Nanobody replacements against UPF0250 protein A3E87_08110

The target is the bacterial UPF0250 protein A3E87_08110: MPTEQPSALQFPCEFPIKVIGNNSETFEIEVLTIIKQYVRNLRENAIRTKPSKNSKYLAITITINAQSQQQLDTIYQALNQCPLVQIAL

The starting nanobody, numbered sequentially along its chain: QVQLQESGGGLVQAGGSLRLSCAASEHTSSIHGVGWFRQAPGKEREFVAAIILLVGLRYYADSVKGRFTISRDNAKRTQYLQMSSLKPEDTAVYYCAAIYDDDDDPSDDELVYWGQGTQVTVSS

Backbone model:
């Protein structure tokens, strides 16, 4: 039965955050600005992007070394409140 | 060409319970995560709950913690939102969403898939 139990994840762990929005430099910069507010040690190859077929949309995958459930919750809340973000999961 | 279909919405009394379902059509790509969002009239769409499937993490908006539970039946490609202790402020159209992995076929213009929505109305 699913419950509101604490995460089964063992922290710290590598965690891929996926963010989708309109394909623009502004979107990319804003996403990274948000992530860097909550994550100190991004690796050089932590960020991966994939545009949609017509390049209208961009998927950004940021792999972070997540320290806690609370850190993840805070990051997702900030990303999903950003006007440039269509969705973050 | 993923299609998501919500069901299970309706009218329920405050304090009641309701279970929403979202079934996905066939897809060749690995799924990254699934979620539920809601939108009340005149308000912005807000996050409700999600599962990041690769790691099995579930997380919830503060407004629904302790009352809503997200779950998934992988064999049926169906996610569920069990809603309990419903309040009038939970009244909204509920949407399911899915995001698939980066390795997917790029010929599809959509990076995120949304359902059509199902109405939930909680009366006092």
């Amino acid at each position: 039965m699913p419950t509101e139990q604490p995460s089964a994840l063992q922290f710290p762990c590598e965690f891929p955050i996926k963010v989708i929005g309109n394909n623009s430099e502004t979107f990319e910069i804003e996403v990274l600005t948000i992530i860097k507010q909550y994550v100190r040690n991004l690796r050089e190859n932590a960020i991966r992007t994939k545009p949609s077929k017509n390049s209208k949309y961009l998927a950004i995958t940021i792999t972070i070394n997540a320290q806690s459930q609370q850190q993840l919750d805070t990051i997702y809340q900030a990303l999903n409140q950003c006007p440039l973000v269509q969705i973050a999961l | 060409q993923v299609q998501l279909q919500e069901s299970g919405g309706g009218l329920v009394q405050a304090g009641g319970s309701l279970r929403l379902s979202c079934a996905a059509s066939e897809h060749t790509s690995s799924i990254h995560g699934v979620g539920w969002f809601r939108q009340a009239p005149g308000k912005e769409r807000e996050f409700v709950a999600a599962i990041i499937l690769l790691v099995g993490l579930r997380y919830y908006a503060d407004s629904v913690k302790g009352r809503f539970t997200i779950s998934r039946d992988n064999a049926k490609r169906t996610q569920y939102l069990q809603m309990s202790s419903l309040k009038p402020e939970d009244t909204a159209v509920y949407y399911c969403a899915a995001i698939y992995d980066d390795d997917d076929d790029p010929s599809d213009d959509e990076l995120v898939y949304w359902g059509q929505g199902t109405q939930v109305t909680v009366s006092s």

All structures and outcomes here are computed, and none has been tested by experiment.

The first candidate makes the replacement D101Y in the binder's CDR3, where the aspartate only grazes target K18. Predicted affinity is essentially unchanged, so the starting design remains the baseline. The tyrosine rests against K18, but binder D102 loses its salt bridge to that lysine, and the gain and loss may cancel.

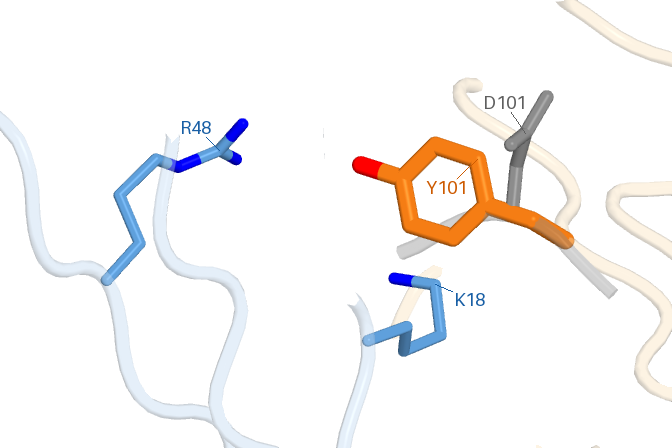
D101Y is shown with target K18 and R48, with the old side chain gray, the new one orange and target residues blue. Only one of the repeated predictions is pictured each time, with dashes for its possible hydrogen bonds; the description keeps to bonds found in a majority of the models.

Next comes Y59N+P106G+S107N. In CDR2, Y59 lies against target Y76; in CDR3, P106 brushes target K50 and S107 has no lasting contact. The combination is computed to be neutral and is not kept. The asparagine at 59 still meets Y76, and neither CDR3 residue engages the target, so little has changed at the interface.

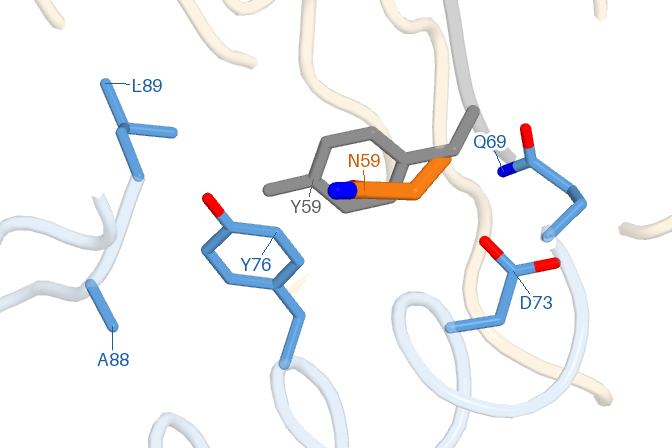
Y59N is shown with target Q69, D73, Y76, A88 and L89.

G56D+S107D puts aspartates at a CDR2 and a CDR3 position, neither in steady contact with the target. Predicted affinity rises, and this becomes the baseline. The new residues make no steady contact either, so direct interactions do not explain the gain. Loop shape or overall charge could be involved.

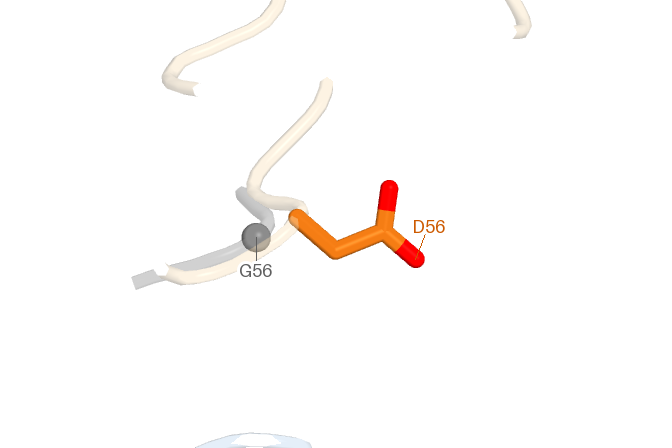
G56D is shown with the old binder laid onto the new pose and no target residue near enough to draw.

H32I+Y59H+V112W alters all three CDRs. In CDR1, H32 touches target P16, K18 and L89 and hydrogen bonds to the L89 backbone. Y59 now lies against target Y76 and N80, with hydrogen bonds to N80 and the A88 backbone, while V112 in CDR3 meets target I20 and I87. Predicted affinity falls sharply, and the candidate is dropped. No reliable binding arrangement emerges. Isoleucine has no side-chain hydrogen bonding group, histidine is shorter than tyrosine, and tryptophan is far bulkier than valine; any of these could be responsible.

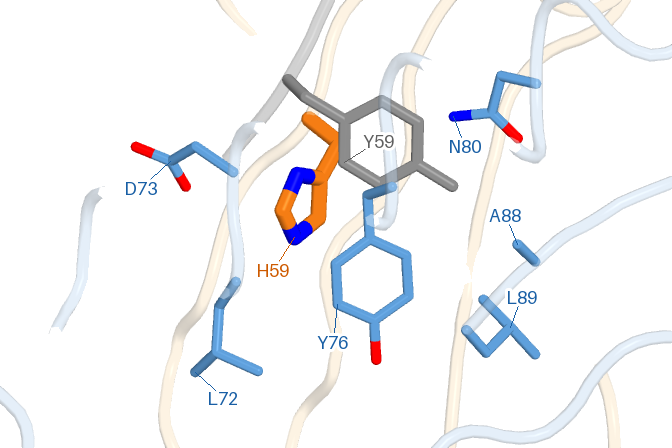
Y59H is shown with target L72, D73, Y76, N80, A88 and L89.

In R58T+Y100T+E110G, the old side chains are all peripheral. R58 in CDR2 skims target Q5, Y100 in CDR3 skims target K18, and E110, also in CDR3, holds no contact. The set is computed to be favorable and is carried forward. T58 is free of the target, T100 still skims K18, and G110 comes near target I20, Y57 and Q86. The binder shifts, bringing its framework F37 onto target Q86 and F47 onto target I87, while binder H32 gains a hydrogen bond to the target P16 backbone. Some other contacts go, but the smaller residues may together allow a closer fit.

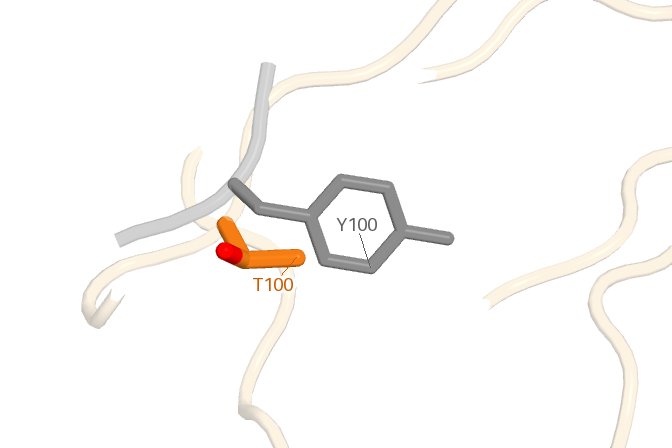
Y100T is shown with no target residue within drawing distance.

The next candidate is V55A+D104S. V55 in CDR2 sits against target L9 and F15, and D104 in CDR3 forms a salt bridge with target R48. There is no appreciable change in predicted affinity, and the baseline stands. Alanine retains only F15, and serine loses the salt bridge. In the shifted pose, binder L111 gains target K50 and S52 and binder V112 gains target I87, which may offset these losses and that of the new framework contacts.

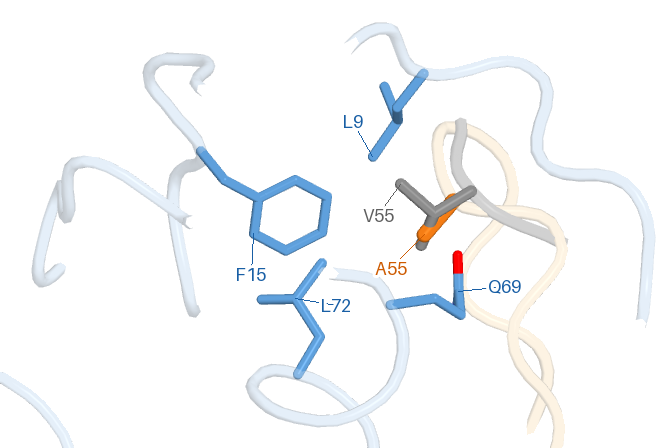
V55A is shown with target L9, F15, Q69 and L72.

P106T+D109S stays within CDR3. P106 now nestles against target P51, S52 and A59, and D109 lightly touches target Y57 and Q86. This pair is computed to be unfavorable and is set aside. Threonine only brushes target K50, serine makes no stable contact, and the framework contacts with target Q86 and I87 disappear as the binder moves. Proline could be replaced without a net cost earlier, so it may matter only once it has settled against the target, though D109S could also be the cause.

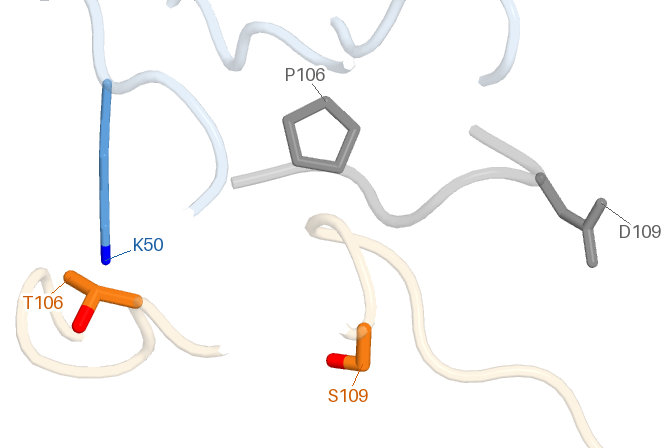
P106T and D109S are shown with target K50, with the old binder laid onto the new pose.

Y59R+D103E returns to CDR2's Y59, which contacts target Y76, N80 and A88 and hydrogen bonds to the A88 backbone. D103 in CDR3 has only a faint contact with target K18. A large fall in predicted affinity rules the pair out. Arginine keeps only Y76, glutamate leans on target R48, and the pose shifts, again losing the framework contacts. A flexible, charged chain is probably a poor substitute for the ring and hydroxyl in this pose.

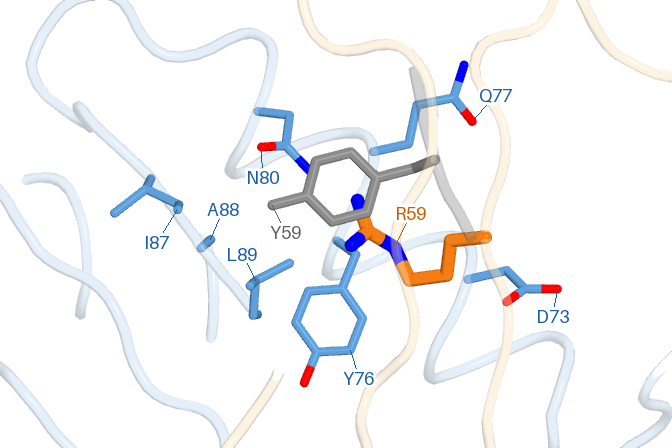
Y59R is shown with target D73, Y76, Q77, N80, I87, A88 and L89.

Y59R+D104E replaces the same tyrosine, this time with the aspartate that pairs with target R48. It too is computed to be strongly unfavorable and is discarded. Arginine again touches only target Y76, and glutamate, despite keeping the charge, loses the salt bridge and just reaches target K50. Y59R is the likely common cause, although it is never tested alone.

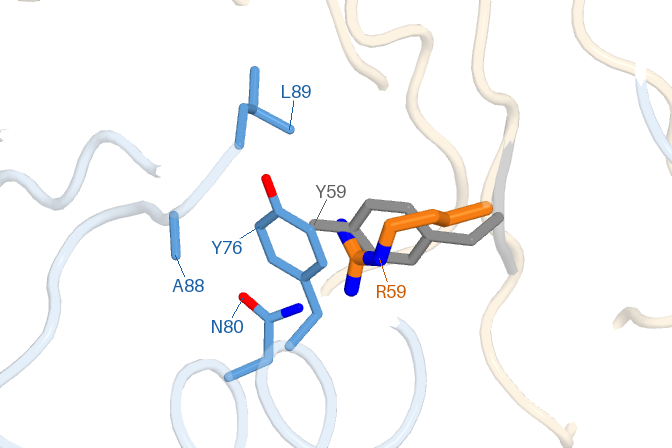
Y59R is shown with target Y76, N80, A88 and L89, with the old binder laid onto the new pose.

I52V+V55I moves a methyl group's worth of bulk within CDR2. I52 contacts target F15, Y76 and L89, and V55 contacts target L9 and F15. Predicted affinity rises, giving a new baseline. V52 keeps Y76 and L89, while I55 spans target F15, L72 and Y76 and makes a backbone hydrogen bond to target Q69. The pair seems to fit this hydrophobic patch better, though neither replacement can be credited separately.

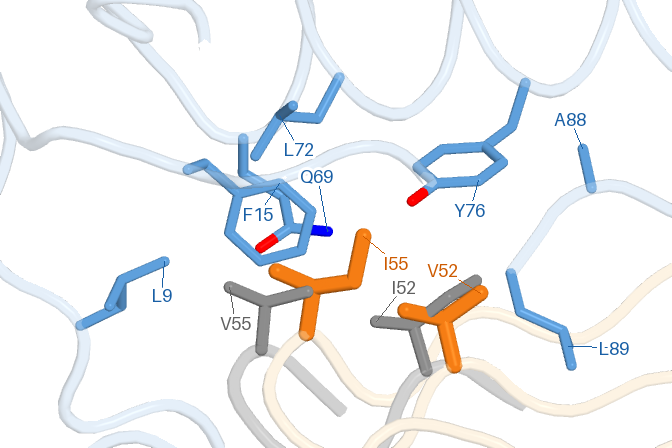
V55I and I52V are shown with target L9, F15, Q69, L72, Y76, A88 and L89.

A50V+D105E enlarges A50, which sits at the start of CDR2 against target I87, and D105, which forms a salt bridge from CDR3 to target K50. Predicted affinity falls steeply, so neither is kept. Valine meets target L89 instead, glutamate hardly reaches K50, and the binder is displaced. Both replacements look conservative, but a snug site may not admit a branched side chain, and a salt bridge depends on reach as well as charge.

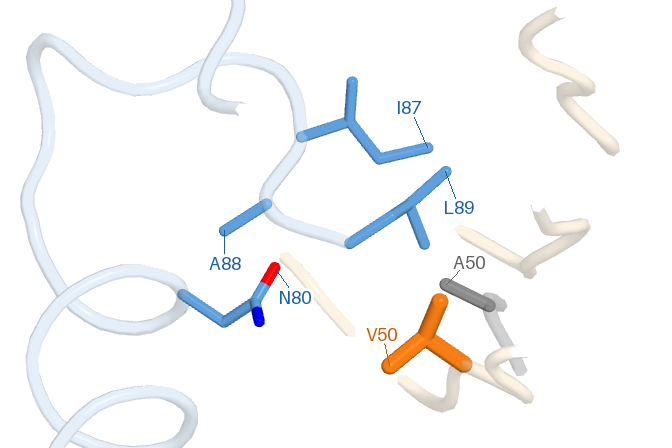
A50V is shown with target N80, I87, A88 and L89.

G33R+I55K+G110E introduces charges in all three CDRs. G33 in CDR1 grazes target L89, I55 covers target F15, L72 and Y76 and bonds to Q69, and G110 lies near target I20 and Y57. The result is computed to be very unfavorable, and the baseline holds. The binder adopts a different pose. Its arginine hydrogen bonds to the target P16 and L89 backbones, but the lysine only skims target S7, L9 and F15, and the glutamate is out of contact. Placing charge at a hydrophobic patch and adding bulk at the glycines are both plausible costs.

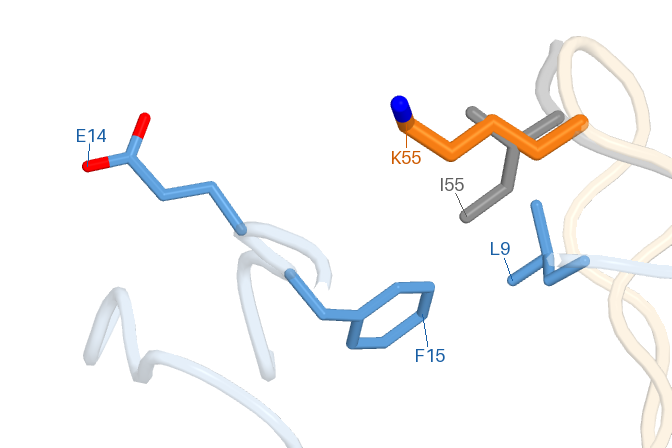
I55K is shown with target L9, E14 and F15, with the old binder laid onto the new pose.

Both replacements in D104W+D108E lie in CDR3. In this baseline D104 only brushes target K50, whereas D108 rests against target N54 and hydrogen bonds with it. Predicted affinity falls a long way, and the pair is dropped. Tryptophan lies along K50 and makes a backbone hydrogen bond to it, but glutamate leaves N54 and merely grazes target K53. As the pose shifts, binder F47 and A50 lose target I87. The new local contact apparently cannot make up for these wider losses.

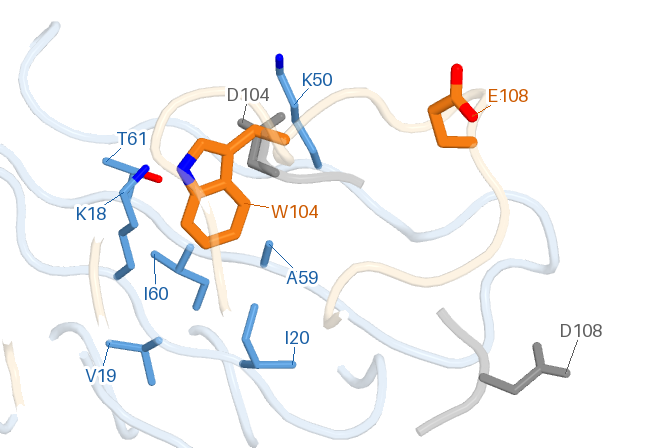
D108E and D104W are shown with target K18, V19, I20, K50, A59, I60 and T61, with the old binder laid onto the new pose.

V112L is a single replacement in CDR3, where the valine by now has no consistent contact with the target. It is computed to be favorable and joins the baseline. Leucine reaches target I20 and I87, the residues valine touched in earlier poses, and binder Y60 gains a backbone hydrogen bond to target N80. Here the gain belongs to one replacement, probably because the longer aliphatic chain closes a gap over the target's strands.

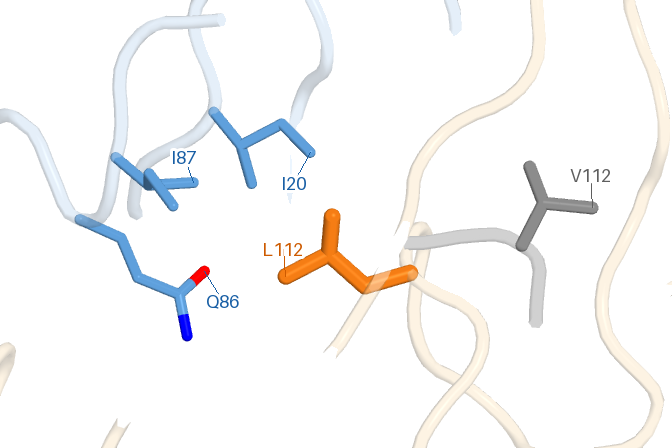
V112L is shown with target I20, Q86 and I87.

Next is A50T+I55T+G110A. A50 contacts target I87; I55 contacts target L9, F15 and L72 and bonds to Q69; G110 is just within reach of target S52 and Y57. The combination brings a large fall in predicted affinity and is rejected. T50 moves to target L89, as valine did, T55 keeps only L9, and A110 has no steady contact. Branching at 50 is again a suspect, as is polarity at 55. Small size alone is a weaker explanation at 55, since alanine was tolerated there in an earlier design.

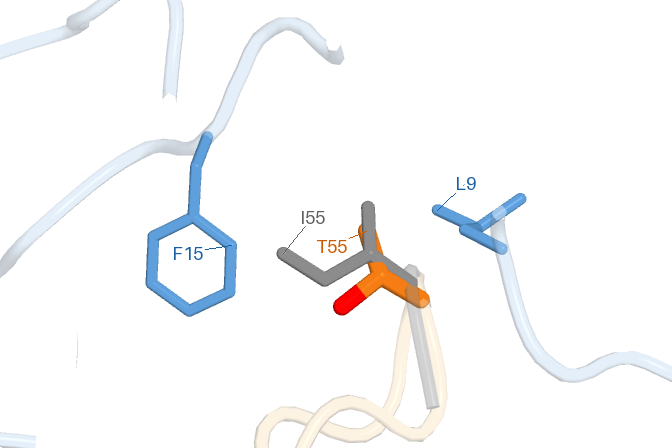
I55T is shown with target L9 and F15, with the old binder laid onto the new pose.

L54A shortens a CDR2 leucine that lies against target L9 and F15. Predicted affinity stays about level, and the leucine is retained. Alanine only brushes those residues, which suggests that this contact adds little, perhaps because binder I55 covers them too.

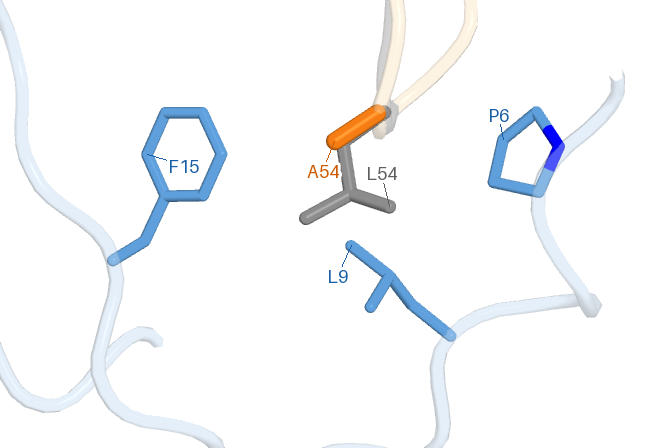
L54A is shown with target P6, L9 and F15.

The best design overall is the baseline reached with V112L. It carries I52V+V55I+G56D+R58T+Y100T+S107D+E110G+V112L, its interface is modelled with confidence, and its predicted affinity is far above that of the start.

Its sequence is: QVQLQESGGGLVQAGGSLRLSCAASEHTSSIHGVGWFRQAPGKEREFVAAIVLLIDLTYYADSVKGRFTISRDNAKRTQYLQMSSLKPEDTAVYYCAAITDDDDDPDDDGLLYWGQGTQVTVSS

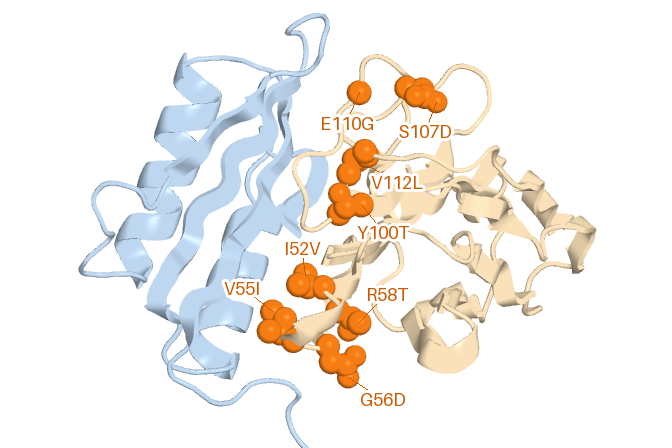
The whole final complex is shown with the target pale blue, the binder pale orange and the side chains that differ from the start as orange spheres.

For this target, the predictions favor well-fitted hydrophobic side chains on two surfaces. Binder V52, I55 and L57 cover the patch formed by target L9, F15, L72, Y76 and L89. Binder I99, L111 and L112 cover the strands around target I20, while F37, F47 and a small A50 join L112 at target I87. The best isolated evidence is for leucine at 112.

The favored design also keeps binder H32 and Y59, whose rings combine packing with hydrogen bonds to the target backbone at P16, L89 and A88. Its aspartates at 103 and 105 pair with target R48 and K50. Side chains at binder 54 and 101 appear to matter less.

The predictions argue against arginine at binder 59, polar or charged residues at 55, branching at 50, enlarging G110, and lengthening CDR3 aspartates to glutamate. These warnings come from combined replacements, so each is an inference, but the pattern is that a new contact seldom pays if the binder must shift away from its existing ones.